# Fitting a minibinder to a winged helix-turn-helix regulator

A tryptophan, met by side chains from all three helices of a 79-residue minibinder, marks the binding site on this target, a winged helix-turn-helix transcriptional regulator from Alphaproteobacteria. All structures and binding outcomes here are computer predictions, not measurements.

Target sequence: MPNAIRLLATLADPTRAAILDRLRTGPASVSDLVALLPISQPAVSQQLARLREDGLVTAKVQGARRIYQIDPAGFGPLRAWLSRFWETNLDAFRQAAEDDASQAASRGPVQPPACPVPPPEKRQDP

Starting binder: SPRAALLEMVRKTAPTLFIGFAGDLKEAGEAKAEENKGNPYVASVIRSQVSEILNNPKRRAAFIEQMTQKLFKEVLASQ

The predicted pose of the binder on its target:
Amino acid sequence: MPNAIRLLATLADPTRAAILDRLRTGPASVSDLVALLPISQPAVSQQLARLREDGLVTAKVQGARRIYQIDPAGFGPLRAWLSRFWETNLDAFRQAAEDDASQAASRGPVQPPACPVPPPEKRQDP
Amino acid sequence: SPRAALLEMVRKTAPTLFIGFAGDLKEAGEAKAEENKGNPYVASVIRSQVSEILNNPKRRAAFIEQMTQKLFKEVLASQ
């Protein structure tokens, strides 16, 4: 995960998060962003420069303006990590359900106690 | 300490990360349940667990804390 600390710090900063939230809906100039945020234009420009250095936005010059937009590739490592983390949890849900179903099948009719521990642990009572 | 500051930063970010990708998580959960449609009980449990994480505030908070700790450990290991 390249520079995960910088990505985390960026998402934790409310000003940078607000800038990214606006750019999610489309490209914007500095003046577009200043019109939406309660911060000065130099502060917006500074935050955009940091976002560009972090690879989270790109800028295109159109005449006298810079137009910024989200660079989805900059979020890829964090999104990939979250997808892997989530898949691990989904697979654990599947496995637990399979184990539970298998255990219920082995307990179908009431059986004499031979090994009392299937797992009384999880889903025993109510 | 630098380690405690890092954990705090991850903890601050994890809810935003979860919310920003909640749609992807929902889609992945449905795909996983569909892969398991041959066992309706298993598919039902997967859907139920996903729904609890997405919609139940206590279950969601517990999941986000699990995510926080795992992400923090991975960031530490990458340094």
């Amino acid at each position: 995960m390249p520079n995960a600390i910088r990505l985390l710090a960026t998402l934790a900063d409310p000003t940078r998060a607000a800038i990214l939230d606006r750019l999610r809906t489309g490209p914007a100039s500095v003046s577009d962003l200043v019109a939406l945020l309660p911060i000065s234009q130099p502060a917006v420009s500074q935050q955009l420069a940091r976002l560009r250095e972090d690879g989270l936005v790109t800028a295109k010059v159109q005449g006298a303006r810079r137009i910024y937009q989200i660079d989805p590739a900059g979020f890829g490592p964090l999104r990939a990590w979250l997808s892997r983390f989530w898949e691990t949890n989904l697979d654990a849900f599947r496995q637990a359900a399979e184990d539970d179903a298998s255990q219920a099948a082995s307990r179908g009719p009431v059986q004499p106690p031979a090994c009392p521990v299937p797992p009384p642990e999880k889903r025993q009572d109510p | 300490s630098p380690r405690a500051a890092l954990l705090e930063m991850v903890r601050k970010t994890a809810p935003t990360l979860f919310i920003g990708f909640a749609g992807d998580l929902k889609e992945a959960g449905e795909a996983k349940a569909e892969e398991n449609k041959g066992n309706p009980y298993v598919a039902s449990v997967i859907r139920s667990q996903v729904s609890e994480i997405l919609n139940n505030p206590k279950r969601r908070a517990a999941f986000i804390e699990q995510m926080t700790q795992k992400l923090f450990k991975e960031v530490l290991a990458s340094q």

Every change is made in the binder. Each variant is compared with its parent, the best design so far, and its changes carry forward only if it ranks higher.

## 1. D24Y, F63W, M67E

Binder Asp24 forms a salt bridge with target Arg79, while binder Phe63 and Met67 cover the target patch around Trp81, Phe85 and Trp86. How does binding fare with D24Y, F63W and M67E?

Predicted binding is impaired. The binder shifts, losing the salt bridge and several contacts with target Trp81. New hydrogen bonds to target Ser83 and Asn89 apparently cannot compensate.

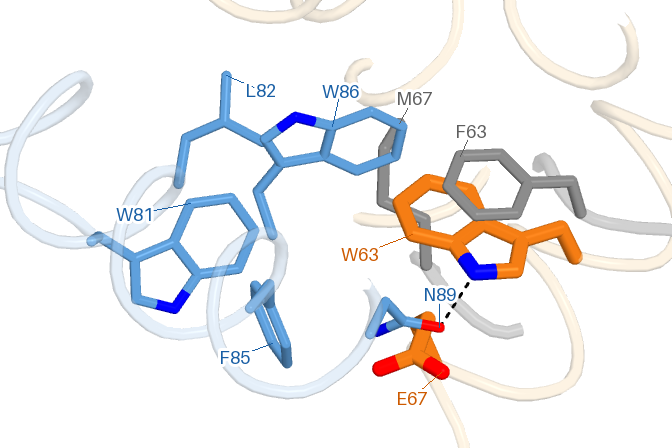
F63W and M67E, with old side chains gray, new ones orange and target residues, including Trp81, Phe85 and Trp86, blue. Only one of the repeated predictions is pictured each time, with dashes for its possible hydrogen bonds; the discussion ignores those that don't recur across predictions.

## 2. E74D

Binder Glu74 rests against target Trp81 and hydrogen-bonds to it. Is E74D an upgrade or a downgrade?

Neither; the prediction is a sideways move. The shorter aspartate loses the packing but keeps the hydrogen bond, which may suffice.

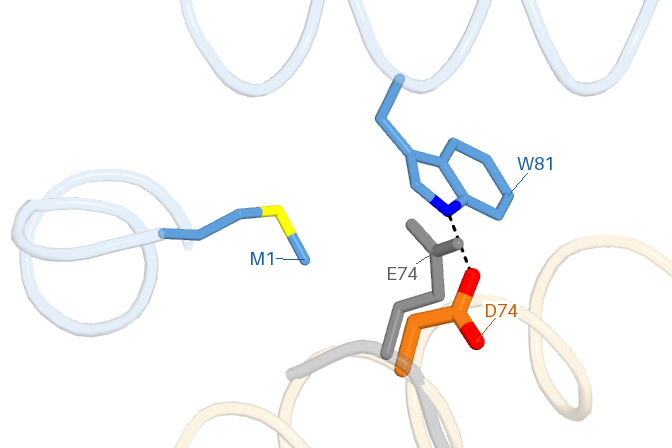
E74D beside target Met1 and Trp81.

## 3. L17D

Binder Leu17 nestles against target Leu78 and Leu82. Does L17D make the binder less effective?

Yes, far less effective in the prediction. No reliable binding arrangement emerges, probably because burying a charge among leucines is costly.

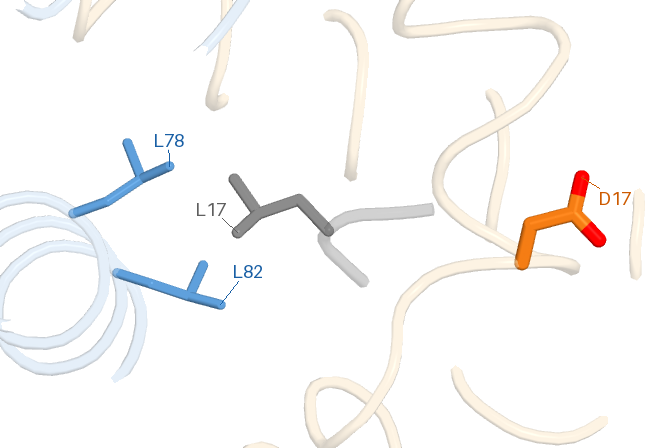
L17D, overlaid on the parent's pose, near target Leu78 and Leu82.

## 4. K32Y, I46M, L71V

Binder Lys32 pairs with target Asp91; binder Ile46 and Leu71 touch target Arg94 and Trp81, respectively. What do K32Y, I46M and L71V do to affinity?

They lower predicted affinity sharply. The binder cannot be placed with confidence, so contacts cannot identify the culprit.

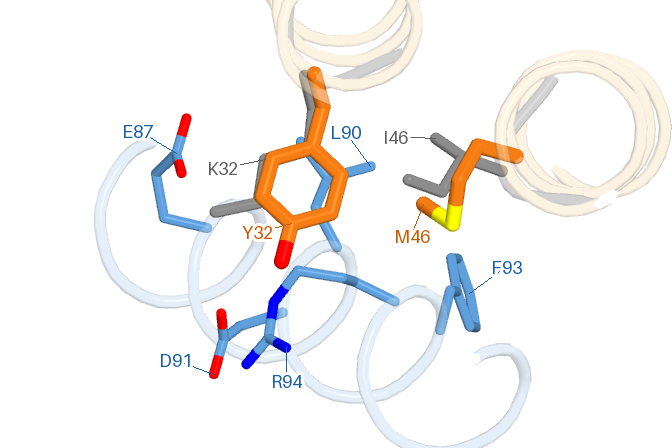
K32Y and I46M, overlaid on the parent's pose, near target Asp91 and Arg94.

## 5. F21L, K32E, V50A

Binder Phe21 touches target Arg79 and Leu82, while binder Lys32 and Val50 meet target Asp91 and Trp86, respectively. What follows from F21L, K32E and V50A?

Modelled binding is severely impaired, leaving no dependable complex. Smaller hydrophobic side chains and an acid facing target Asp91 could all contribute.

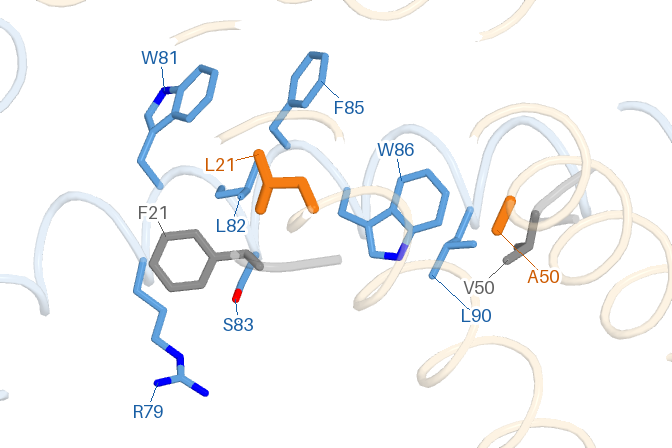
F21L and V50A, overlaid on the parent's pose, near target Arg79, Leu82 and Trp86.

## 6. V42Q

Val42, in the binder's second helix, lies against target Arg94, Ala97 and Glu98. Is V42Q a step up or down?

A predicted step down. The binder sits differently and the glutamine finds no lasting partner, suggesting that a compact, nonpolar side chain fits better.

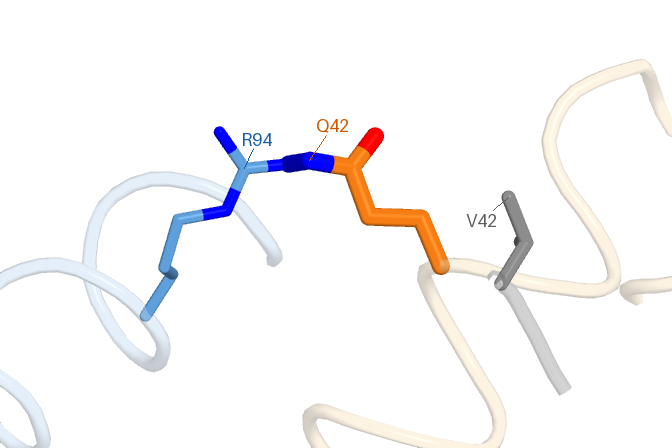
V42Q near target Arg94, with the parent overlaid on the new pose.

## 7. F63M

Phe63, in the binder's third helix, contacts target Phe85, Trp86 and Asn89. Does F63M weaken the binder?

No; it is predicted to be about equally effective. Methionine reaches the same residues, so a ring seems unnecessary here.

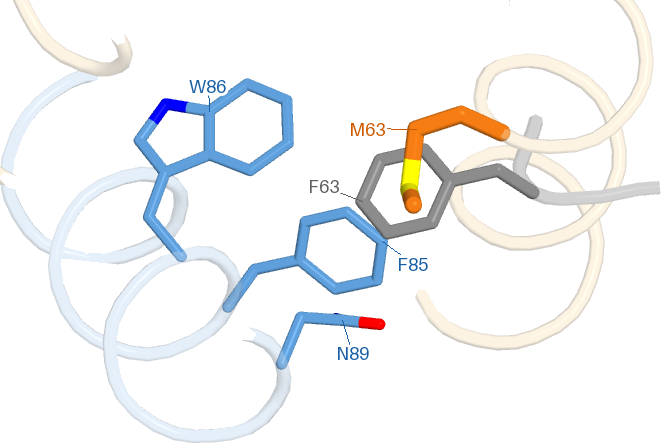
F63M beside target Phe85, Trp86 and Asn89.

## 8. L17V

Leu17, in the binder's first helix, touches target Leu78 and Leu82. What does L17V do to affinity?

Nothing meaningful; computed affinity holds steady. Valine keeps target Leu78 but loses Leu82, suggesting that nonpolar character matters more than reach.

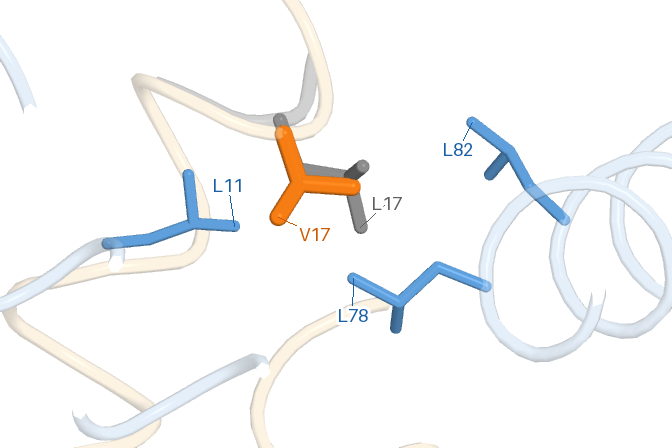
L17V with target Leu11, Leu78 and Leu82.

## 9. L6F, T13E, V45I

Binder Leu6 grazes target Ile5, binder Thr13 hydrogen-bonds to target Leu8's backbone, and binder Val45 meets target Ala97. How does binding respond to L6F, T13E and V45I?

Predicted binding is greatly impaired, and the binder's placement becomes uncertain. Glutamate beside target Leu8 and Leu11 is a plausible cause, though it is not tested alone.

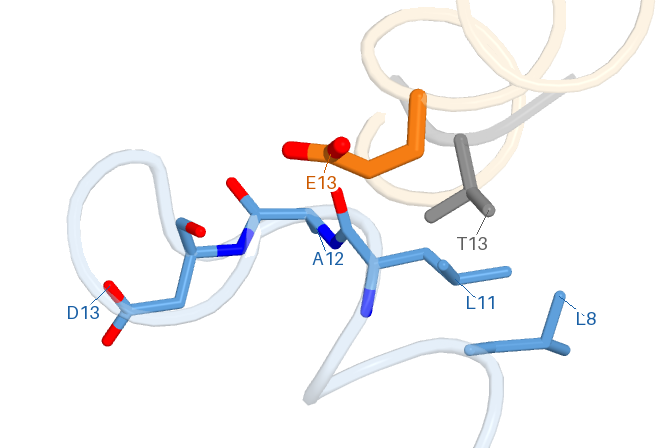
T13E, overlaid on the parent's pose, near target Leu8, Leu11 and Ala12.

## 10. L17E

Binder Leu17 faces the target's hydrophobic Leu78 and Leu82. Is L17E an upgrade or a downgrade?

A large predicted downgrade, with no convincing fit. Glutamate fares like aspartate, while valine is tolerated, which points to charge as the problem.

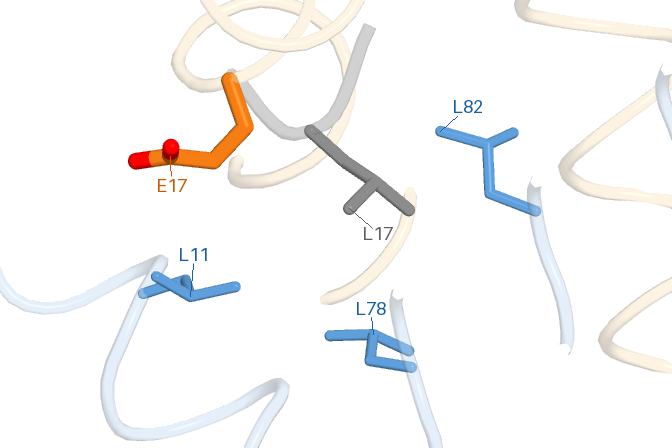
L17E, overlaid on the parent's pose, near target Leu11, Leu78 and Leu82.

## 11. G29E, Q49A, Q66S

Binder Gly29 skims target Trp86 and Leu90; binder Gln49 and Gln66 touch target Phe93 and Phe85, respectively. Do G29E, Q49A and Q66S make the binder less effective?

Yes, according to the prediction. Alanine still meets target Phe93, glutamate only brushes target Leu90, and serine loses target Phe85. Thinner packing may contribute, but no single change can be blamed.

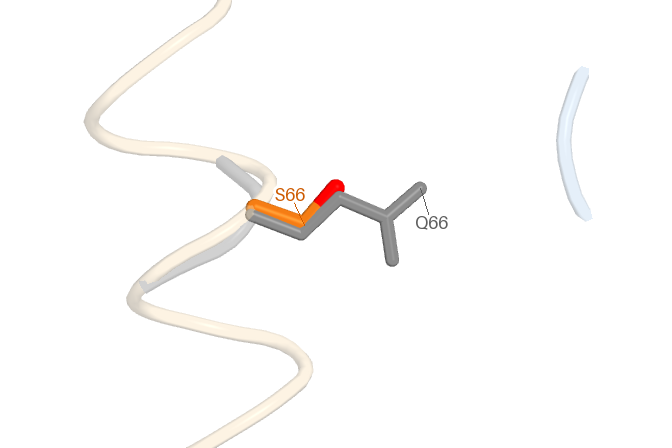
Q66S, with the parent overlaid on the new pose and no target residue close enough to draw.

## 12. K12R, K32F, Q66M

Binder Lys12 grazes target Ala12, binder Lys32 pairs with target Asp91 near the positive Arg94, and binder Gln66 touches target Phe85. What do K12R, K32F and Q66M do to affinity?

Expected affinity holds steady. Arginine settles against target Ala12 and methionine against Phe85. Phenylalanine lies along target Leu90, Asp91 and Arg94, where packing and reduced repulsion may offset the lost salt bridge.

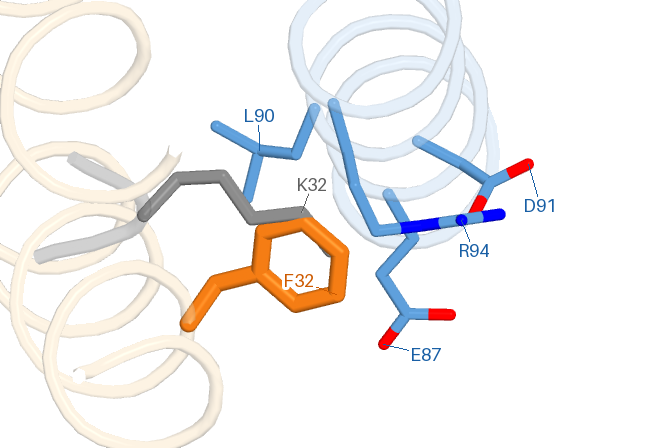
K32F beside target Leu90, Asp91 and Arg94.

## 13. L6F, L25Y, Q49H

Binder Leu6 skims target Ile5, binder Leu25 contacts target Leu82 and Trp86, and binder Gln49 meets target Phe93. What is the outcome of L6F, L25Y and Q49H?

Modelled binding is impaired. Tyrosine and histidine both hydrogen-bond to target Asn89, but binder Val50 and Ile53 lose their hold on target Trp86. The lost packing may outweigh the polar gains.

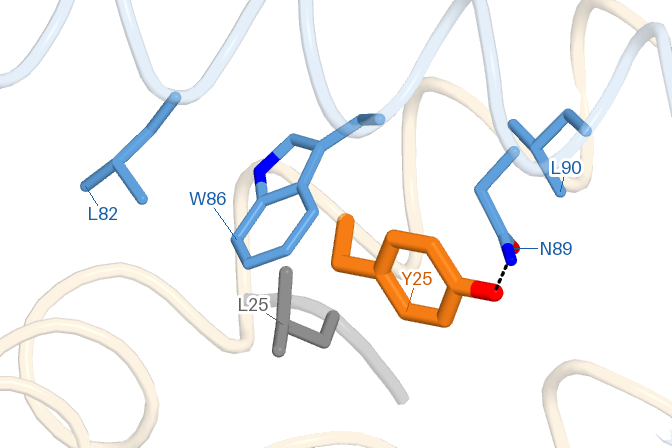
L25Y among target Leu82, Trp86, Asn89 and Leu90.

## 14. M9Y

Binder Met9 lies across target Ile5, Leu8 and Ala9. Is M9Y a step up or down?

Neither; predicted binding is similar. Tyrosine hydrogen-bonds to the backbone of target Leu11 and Ala12, while binder Thr13 loses its bond to target Leu8, perhaps an even trade.

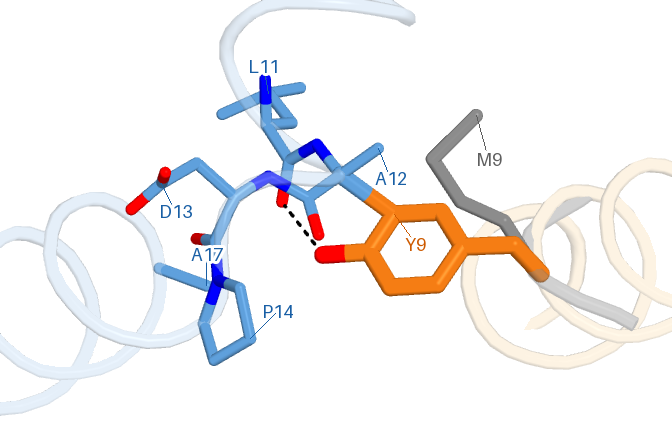
M9Y near target Leu11 and Ala12, with the parent overlaid on the new pose.

## 15. T13A

Binder Thr13 touches target Leu8 and Leu11 and hydrogen-bonds to the former's backbone. Does T13A make the binder less effective?

No, it is predicted to be more effective, and T13A joins the parent. Alanine gives up the hydrogen bond but touches both leucines and target Ala12. A small, nonpolar side chain probably sits more snugly here.

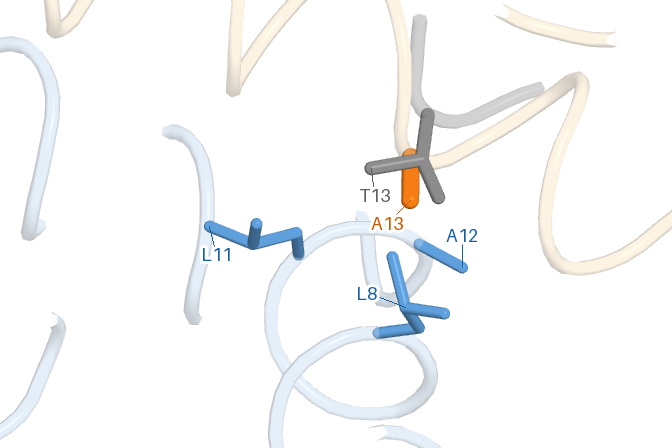
T13A beside target Leu8, Leu11 and Ala12.

## 16. I19K

Binder Ile19 leans on target Arg24. What does I19K do to affinity?

It raises predicted affinity and is carried forward with T13A. Lysine forms a salt bridge with target Asp21, likely suiting this charged patch better than isoleucine. Elsewhere, binder Leu71 gains contact with target Leu8.

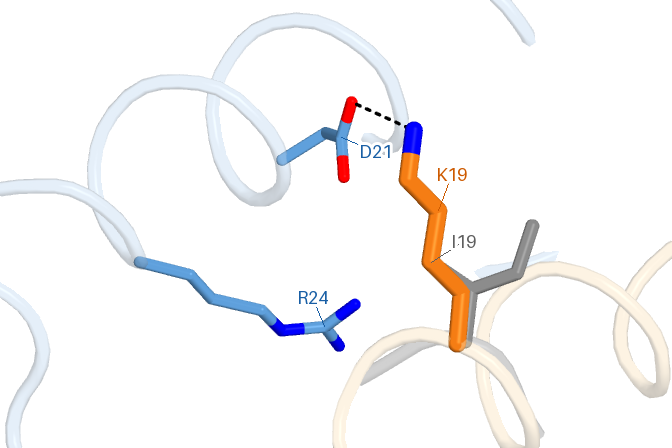
I19K beside target Asp21 and Arg24.

## 17. G20L, Q66N, K70S

Binder Gly20 grazes target Arg24. Binder Gln66 and Lys70 touch target Phe85, the lysine also reaching target Trp81. How does binding fare with G20L, Q66N and K70S?

Predicted binding improves, and all three join the parent. Leucine reaches target Phe75, serine keeps lysine's partners, and asparagine only brushes target Phe85. The new hydrophobic contact may outweigh packing lost elsewhere, though no variant isolates it.

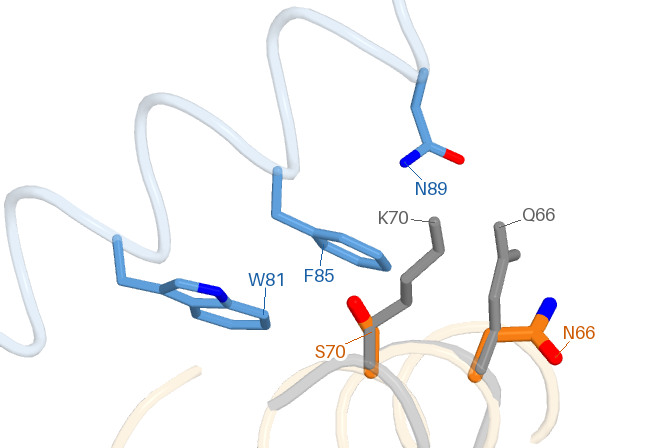
K70S and Q66N near target Trp81, Phe85 and Asn89.

## 18. N66W

Binder Asn66 has only glancing contact with target Phe85. Is N66W an upgrade or a downgrade?

Neither in the prediction, so asparagine stays. Tryptophan spreads across target Phe85, Asn89, Pro118 and Pro120; these contacts do not explain the lack of benefit.

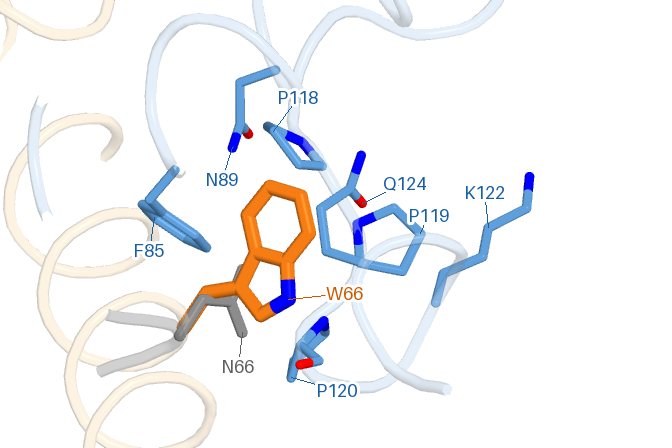
N66W with target Phe85, Asn89, Pro118 and Pro120.

## 19. Q79R

Gln79, at the binder's C-terminus, skims target Ile5. What does Q79R do to affinity?

Computed affinity holds steady, and glutamine stays. Arginine makes no persistent contact, suggesting that this position contributes little.

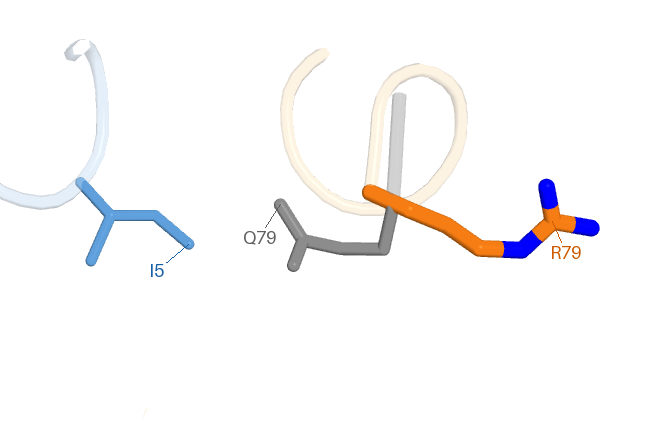
Q79R near target Ile5.

## What the predictions favor

The best design is variant 17, which carries T13A, I19K, G20L, Q66N and K70S. It has a confidently modelled interface and is predicted to bind far better than the start.

Final binder: SPRAALLEMVRKAAPTLFKLFAGDLKEAGEAKAEENKGNPYVASVIRSQVSEILNNPKRRAAFIENMTQSLFKEVLASQ

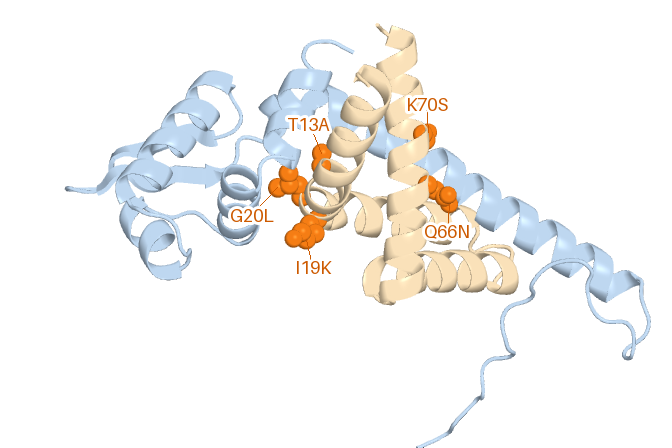
The final complex, with the target pale blue, the binder pale orange and side chains that differ from the start as orange spheres.

Along the binder's first helix, the predictions favor a nonpolar face: small Ala13 against target Leu8, Leu11 and Ala12, and leucine or valine at position 17 against target Leu78. In the best design, binder Leu20 and Phe21 extend this face to target Phe75. Complementary charges flank it, with binder Lys19 and Asp24 pairing with target Asp21 and Arg79, respectively.

The favored designs also keep the target's aromatic residues covered, though the evidence comes mostly from combined changes. Binder Leu25, Val50, Ile53 and Phe63 surround target Trp86, and binder Met67 and Leu71 meet target Trp81. Binder position 63 accepts methionine, while position 42 does better with valine than glutamine.

The predictions argue against acids at binder position 17, and less certainly at 13 and 67. They also caution against trading hydrophobic packing around the target's tryptophans for extra hydrogen bonds.